Designing a small helical binder for elongation factor P

The chemical problem at this site on elongation factor P, a bacterial translation factor, is its mixed character. Its strands and loops expose aromatic and aliphatic side chains right beside amides and carboxylates, so a binder has to cover the greasy parts while accommodating their polar neighbours.

The target sequence is MAERANDIRPGQVLEHNGGLFLVVGIMHTQPGKGGAYIQAEMKNIKTGAKHYERFRSDATIRRAILDEEEYVYLFTEGNIVNLMHPSNYEQITINLDLLGEKKIYLQDNMKIKVVAYQDKIISAHVPDYVTLAVKETESVIKGQTATASYKPAILENGMRVNVPQFIKEEDKIVVYTPGDSYYERVKE

The starting design, a 68-residue minibinder, is MYKEKYNKEELEILLLAAKQYFKHKKKKKSGPVSKVFNFLSRQVGEKIGITEEEFAKVMDEIYEEYYQ

All structures and outcomes here are computed, and none rests on a measured affinity. Each variant is compared with the baseline, the best design up to that point.

In the starting model, the binder's first helix lies against target Asn88, Tyr89, Gln91 and Phe75. Its second helix runs from target Glu77 and Phe75 across Leu74 and Met84 to Pro86 and Tyr89, with polar links to Asp108, Asn109 and the Ser87 backbone.

The first variant, A17Y+Q43G, is predicted to impair binding severely. Binder Ala17 and Gln43 approach target Tyr89 from different helices, Gln43 also touching Pro86, and the variant cannot be placed reliably on the target. Tyrosine may overfill the alanine's space, while glycine removes a contact and tends to weaken a helix. Either could be responsible.

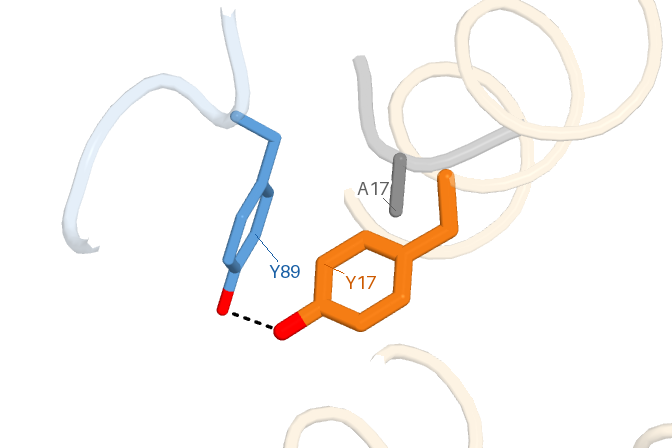
A17Y beside target Tyr89, with the old side chain in gray, the new one in orange and target residues in blue. In every panel, a dashed line is a polar contact in that particular model; the description keeps to bonds found in a majority of the models.

With P32A+L40S, computed binding falls steeply. Binder Pro32, early in the second helix, sits against target Phe75 and Glu77, and Leu40 covers Met84 and Tyr89. No dependable binding mode remains. I suspect the loss of leucine's hydrophobic surface, but the pair does not separate the two mutations.

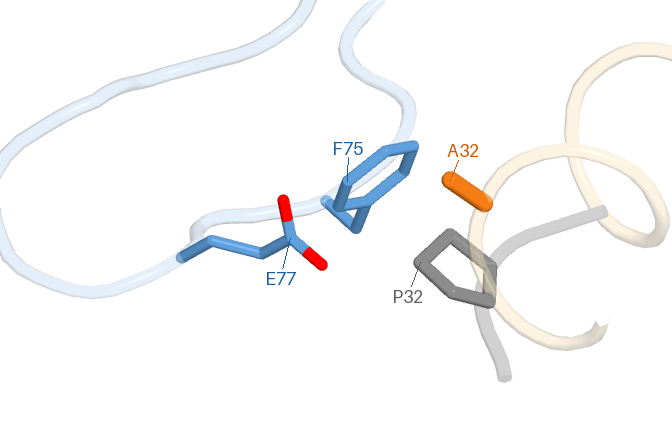
P32A with target Phe75 and Glu77.

H24M is predicted to improve binding. Binder His24, in the first helix, lies against target Phe75 and Gln91 and hydrogen-bonds to the latter. Methionine gives up that bond but keeps both neighbours, and binder Lys28 settles against target Glu77. A flexible, nonpolar chain may fit the phenyl ring well enough to outweigh the lost bond. This becomes the baseline.

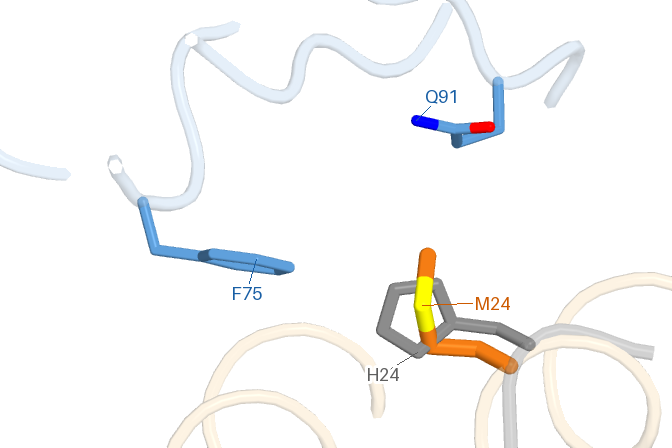
H24M with target Phe75 and Gln91.

Predicted binding is reduced by K27N+V44I. Binder position 27 has no lasting contact with the target either way, and Ile44 meets target Tyr89 as valine does. The losses are elsewhere: binder Leu16 leaves target Asn88 and Tyr89, and Lys28 no longer nestles against Glu77. The extra methyl group might nudge the helices, though an effect of Asn27 cannot be excluded.

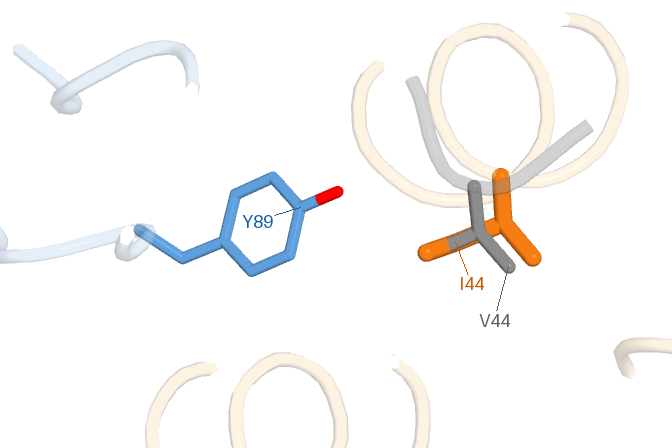
V44I beside target Tyr89.

V44R is strongly disfavored by the calculation. Binder Val44 offers target Tyr89 a compact hydrophobic surface, and with arginine the complex has no well-defined arrangement. A long, charged side chain probably cannot be accommodated where the helix presses on the ring.

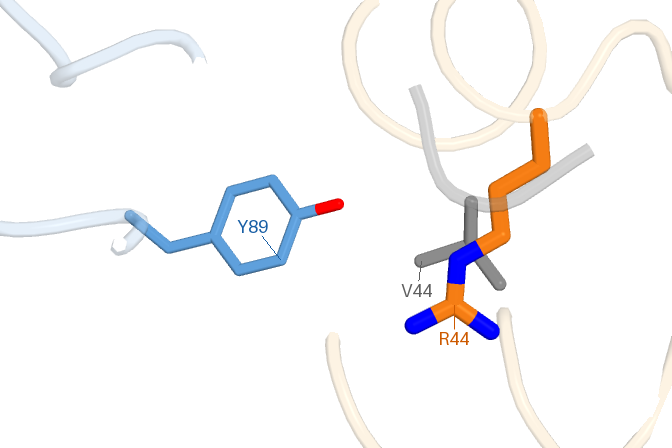
V44R beside target Tyr89.

For Q20N, computed binding goes down. Binder residue 20, in the first helix, touches target Tyr89 as either amide, so the contacts do not explain the drop. Asparagine's shorter reach and poorer helix propensity are plausible causes.

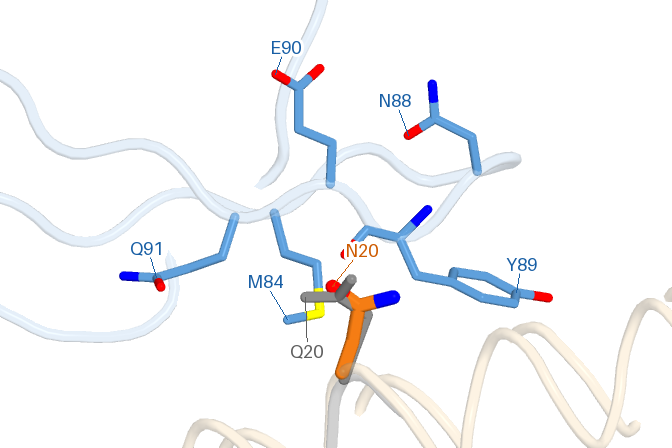
Q20N among target Met84, Asn88, Tyr89, Glu90 and Gln91.

I13V+A17N is predicted to impair binding greatly. Binder Ile13 and Ala17, a helical turn apart, both touch target Tyr89 in the baseline, and the variant's placement is uncertain. One mutation trims hydrophobic surface and the other pushes an amide toward the ring, and their effects cannot be told apart.

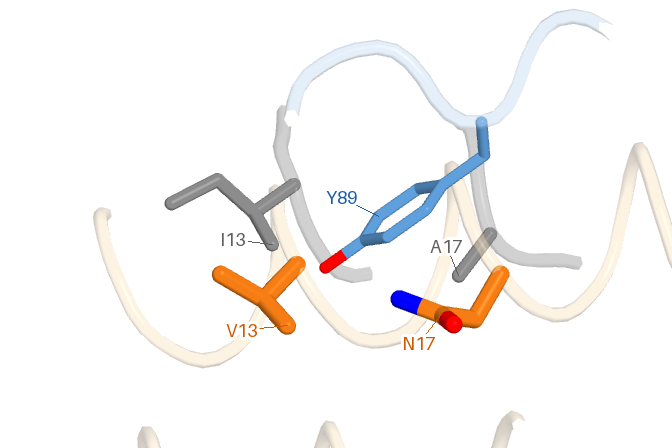
I13V and A17N beside target Tyr89.

Under I13Y, predicted binding is sharply reduced. Where binder Ile13 rests on target Tyr89, the tyrosine only grazes it. Further along, binder Met24 loses target Gln91 and Val36 loses Met84, which suggests that the bulky ring disturbs the seating of both helices.

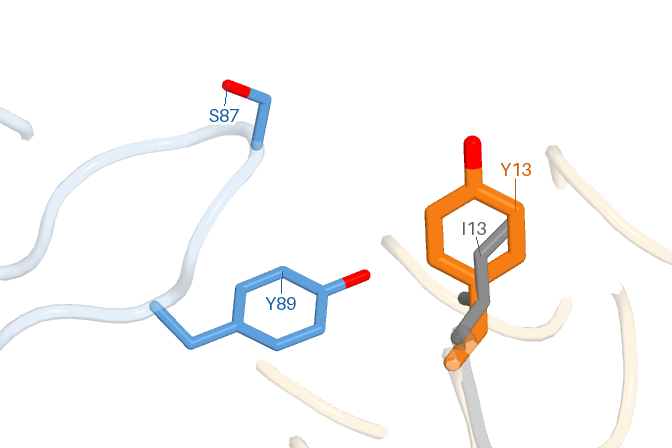
I13Y with target Ser87 and Tyr89.

The calculation heavily disfavors V36E+K47Y. In the second helix, binder Val36 covers target Met84, while Lys47 only brushes Ser87 and Tyr89 in this baseline. The variant yields no trustworthy complex. Burying a carboxylate against methionine seems the likelier cost, although the tyrosine may contribute.

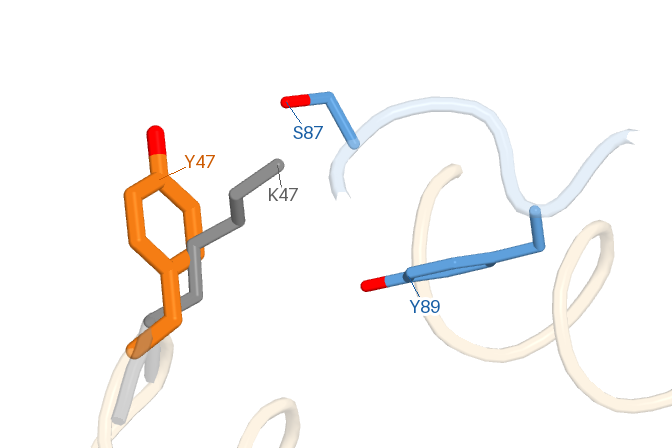
K47Y near target Ser87 and Tyr89, with the variant laid onto the earlier design's pose.

M24L is predicted to impair binding. Binder Met24 spans target Phe75 and Gln91, whereas leucine keeps only Phe75. Hydrophobicity alone therefore seems insufficient, and the longer, unbranched chain is probably what lets methionine reach both.

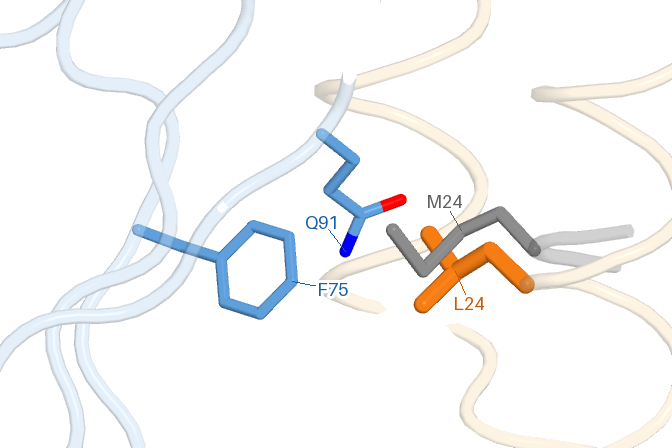
M24L with target Phe75 and Gln91.

With V36Y, predicted binding is reduced. Binder Val36 touches only target Met84; tyrosine adds Leu74, Gln91 and a hydrogen bond to the Tyr89 backbone. Binder Gln20 also gains target Glu90, and Phe39 gains Asn109. However, binder Met24 comes off Phe75, and Lys28 loses Glu77, salt bridge included. The ring appears to buy its new contacts by prying the binder away from that end of the site.

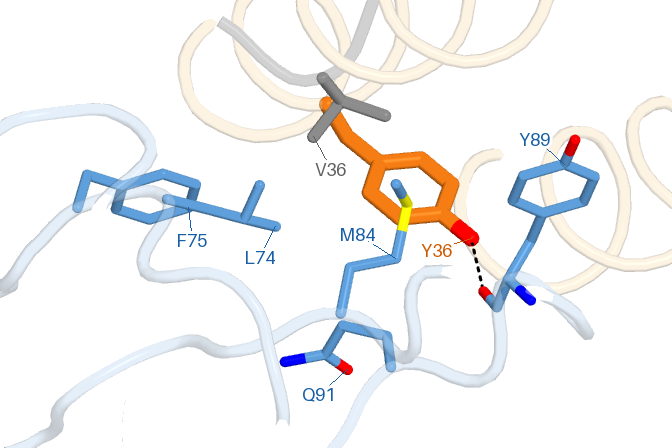
V36Y among target Leu74, Phe75, Met84, Tyr89 and Gln91.

L40M makes computed binding drop steeply. Binder Leu40 bridges target Met84 and Tyr89, and even this conservative substitution leaves the binding mode unresolved. The position seems to need leucine's branched shape as well as its hydrophobicity.

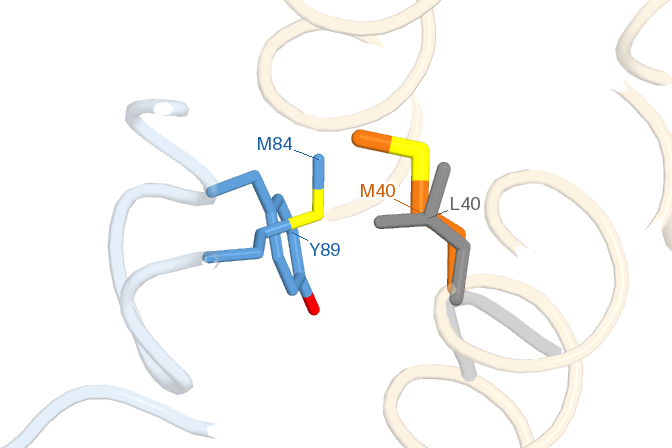
L40M with target Met84 and Tyr89.

K28H+P32F is favored by the calculation. In the binder's loop, His28 trades lysine's salt bridge with target Glu77 for a hydrogen bond and also leans on Phe75. Pro32 touches only Phe75 in the baseline, while Phe32 reaches Glu77 too. Binder Lys35 loses its contact with Phe75. Enclosing the target's exposed phenyl group with rings may explain the gain, but neither mutation can be credited alone. Both join H24M in the baseline.

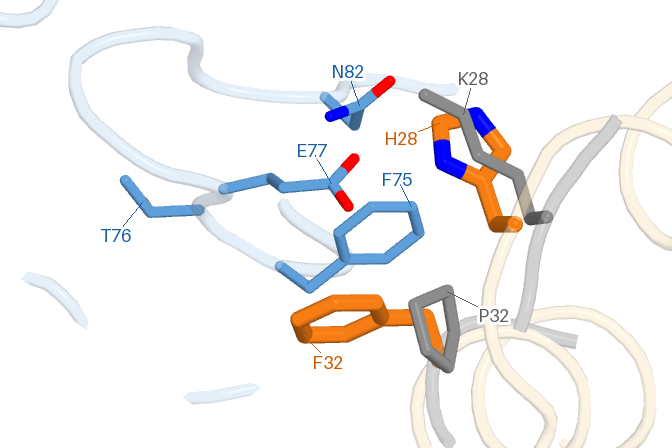
K28H and P32F with target Phe75, Thr76, Glu77 and Asn82.

Q20Y lowers computed binding. Binder Tyr20 keeps glutamine's contact with target Tyr89 and adds Glu90, so no lost contact accounts for the result. With asparagine also disfavored, glutamine may simply have the length and flexibility that suit this spot.

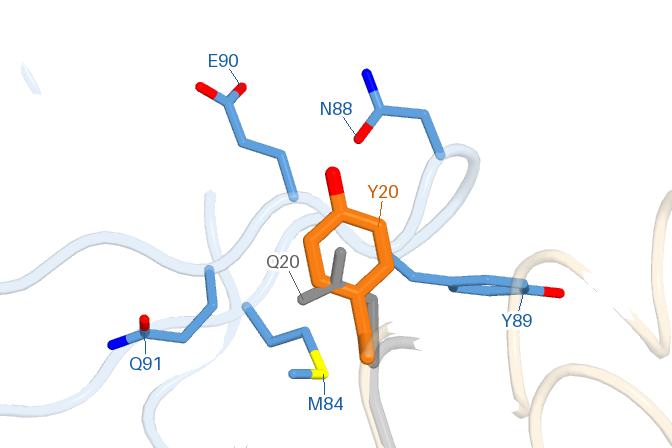
Q20Y among target Met84, Asn88, Tyr89, Glu90 and Gln91.

Predicted binding is greatly reduced by K35D. Binder Lys35, in the second helix, lies along target Asp108 and forms a salt bridge with it. Aspartate loses both interactions and only skims Leu74 and Phy75's ring. Replacing an attractive charge pair with like charges is the natural explanation.

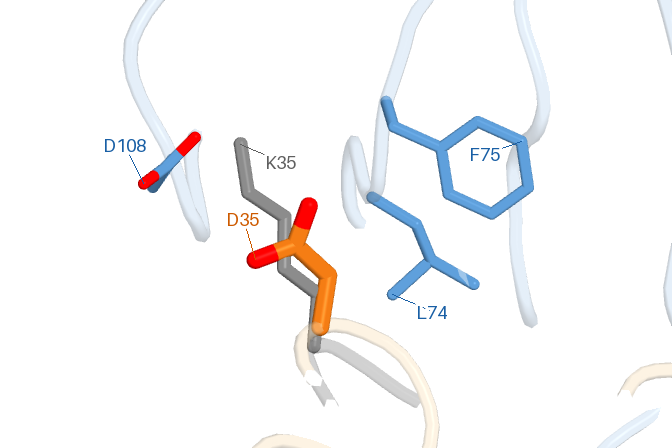
K35D with target Leu74, Phe75 and Asp108.

M24E+L40Q is predicted to impair binding badly. Binder Met24 and Leu40 cover target Phe75 and Gln91, and Met84 and Tyr89, respectively, and the variant finds no convincing position on the target. Both mutations put polar groups on largely hydrophobic surface, and the earlier result with methionine at 40 suggests that losing the leucine could suffice.

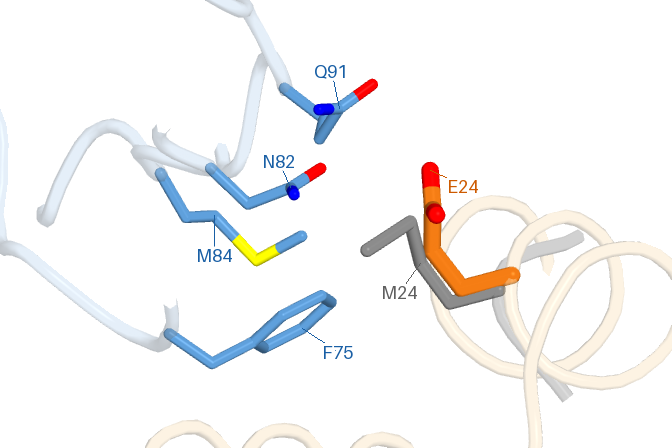
M24E near target Phe75, Asn82, Met84 and Gln91, with the variant laid onto the earlier design's pose.

For I13W+L16F, computed binding goes far down. Binder Ile13 and Leu16 flank target Tyr89, with Leu16 also against Asn88, and the aromatic pair cannot be modelled on the target with any assurance. Crowding would agree with the I13Y result, though the share of each mutation is unknown.

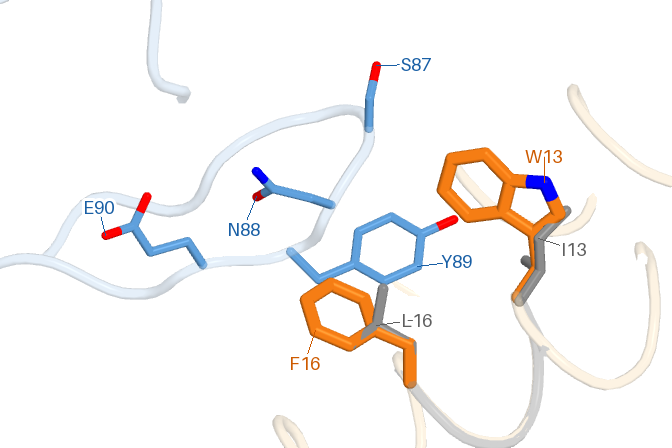
I13W and L16F near target Ser87, Asn88, Tyr89 and Glu90, with the variant laid onto the earlier design's pose.

With F32H, predicted binding is improved. Binder His32 touches target Phe75 and Glu77 just as phenylalanine does, so the contacts leave the gain unexplained. Imidazole may preserve a flat face for the phenyl ring while offering the carboxylate a more polar neighbour. The mutation is kept.

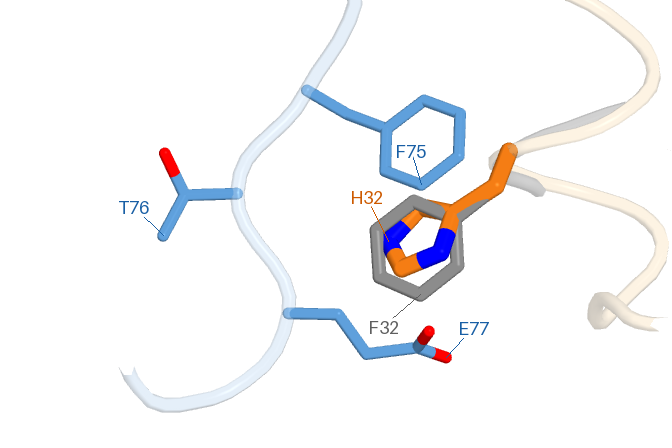
F32H with target Phe75, Thr76 and Glu77.

This last baseline is the best design of the run. It carries H24M+K28H+P32H relative to the start, its interface is modelled with confidence, and its predicted binding is much improved.

The final sequence is MYKEKYNKEELEILLLAAKQYFKMKKKHKSGHVSKVFNFLSRQVGEKIGITEEEFAKVMDEIYEEYYQ

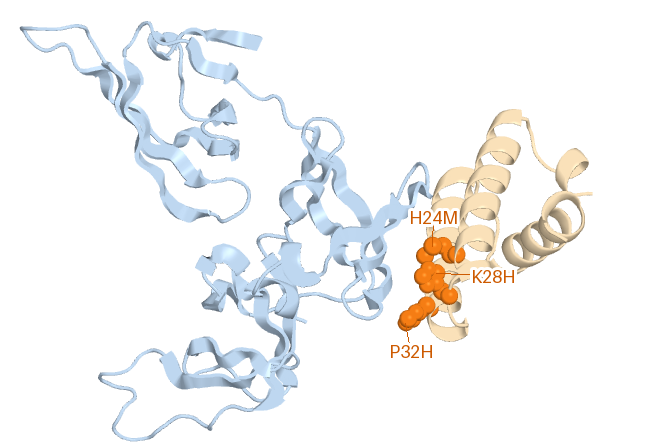
The final complex, with the target in pale blue, the binder in pale orange and the side chains that differ from the start as orange spheres.

Around target Tyr89 and Met84, the predictions favor a close fit of mostly small or aliphatic side chains: binder Ile13, Leu16, Ala17, Val36, Leu40 and Val44, with glutamine at 20. Leucine at 40 looks especially hard to replace. Binder Phe39 over target Val72, Leu74, Met84 and Pro86, and Arg42 hydrogen-bonded to Asn109, persist in the final model, though neither is tested by mutation.

At target Phe75 and Glu77, the predictions favor a flexible methionine at binder position 24 that also reaches Gln91, and rings with polar character, here histidines, at 28 and 32. Binder position 35 is best left as a positive partner for target Asp108. The things to avoid are extra aromatic bulk or buried charge around Tyr89 and Met84, an acid facing Asp108, and new contacts won at the expense of those with Phe75 and Glu77.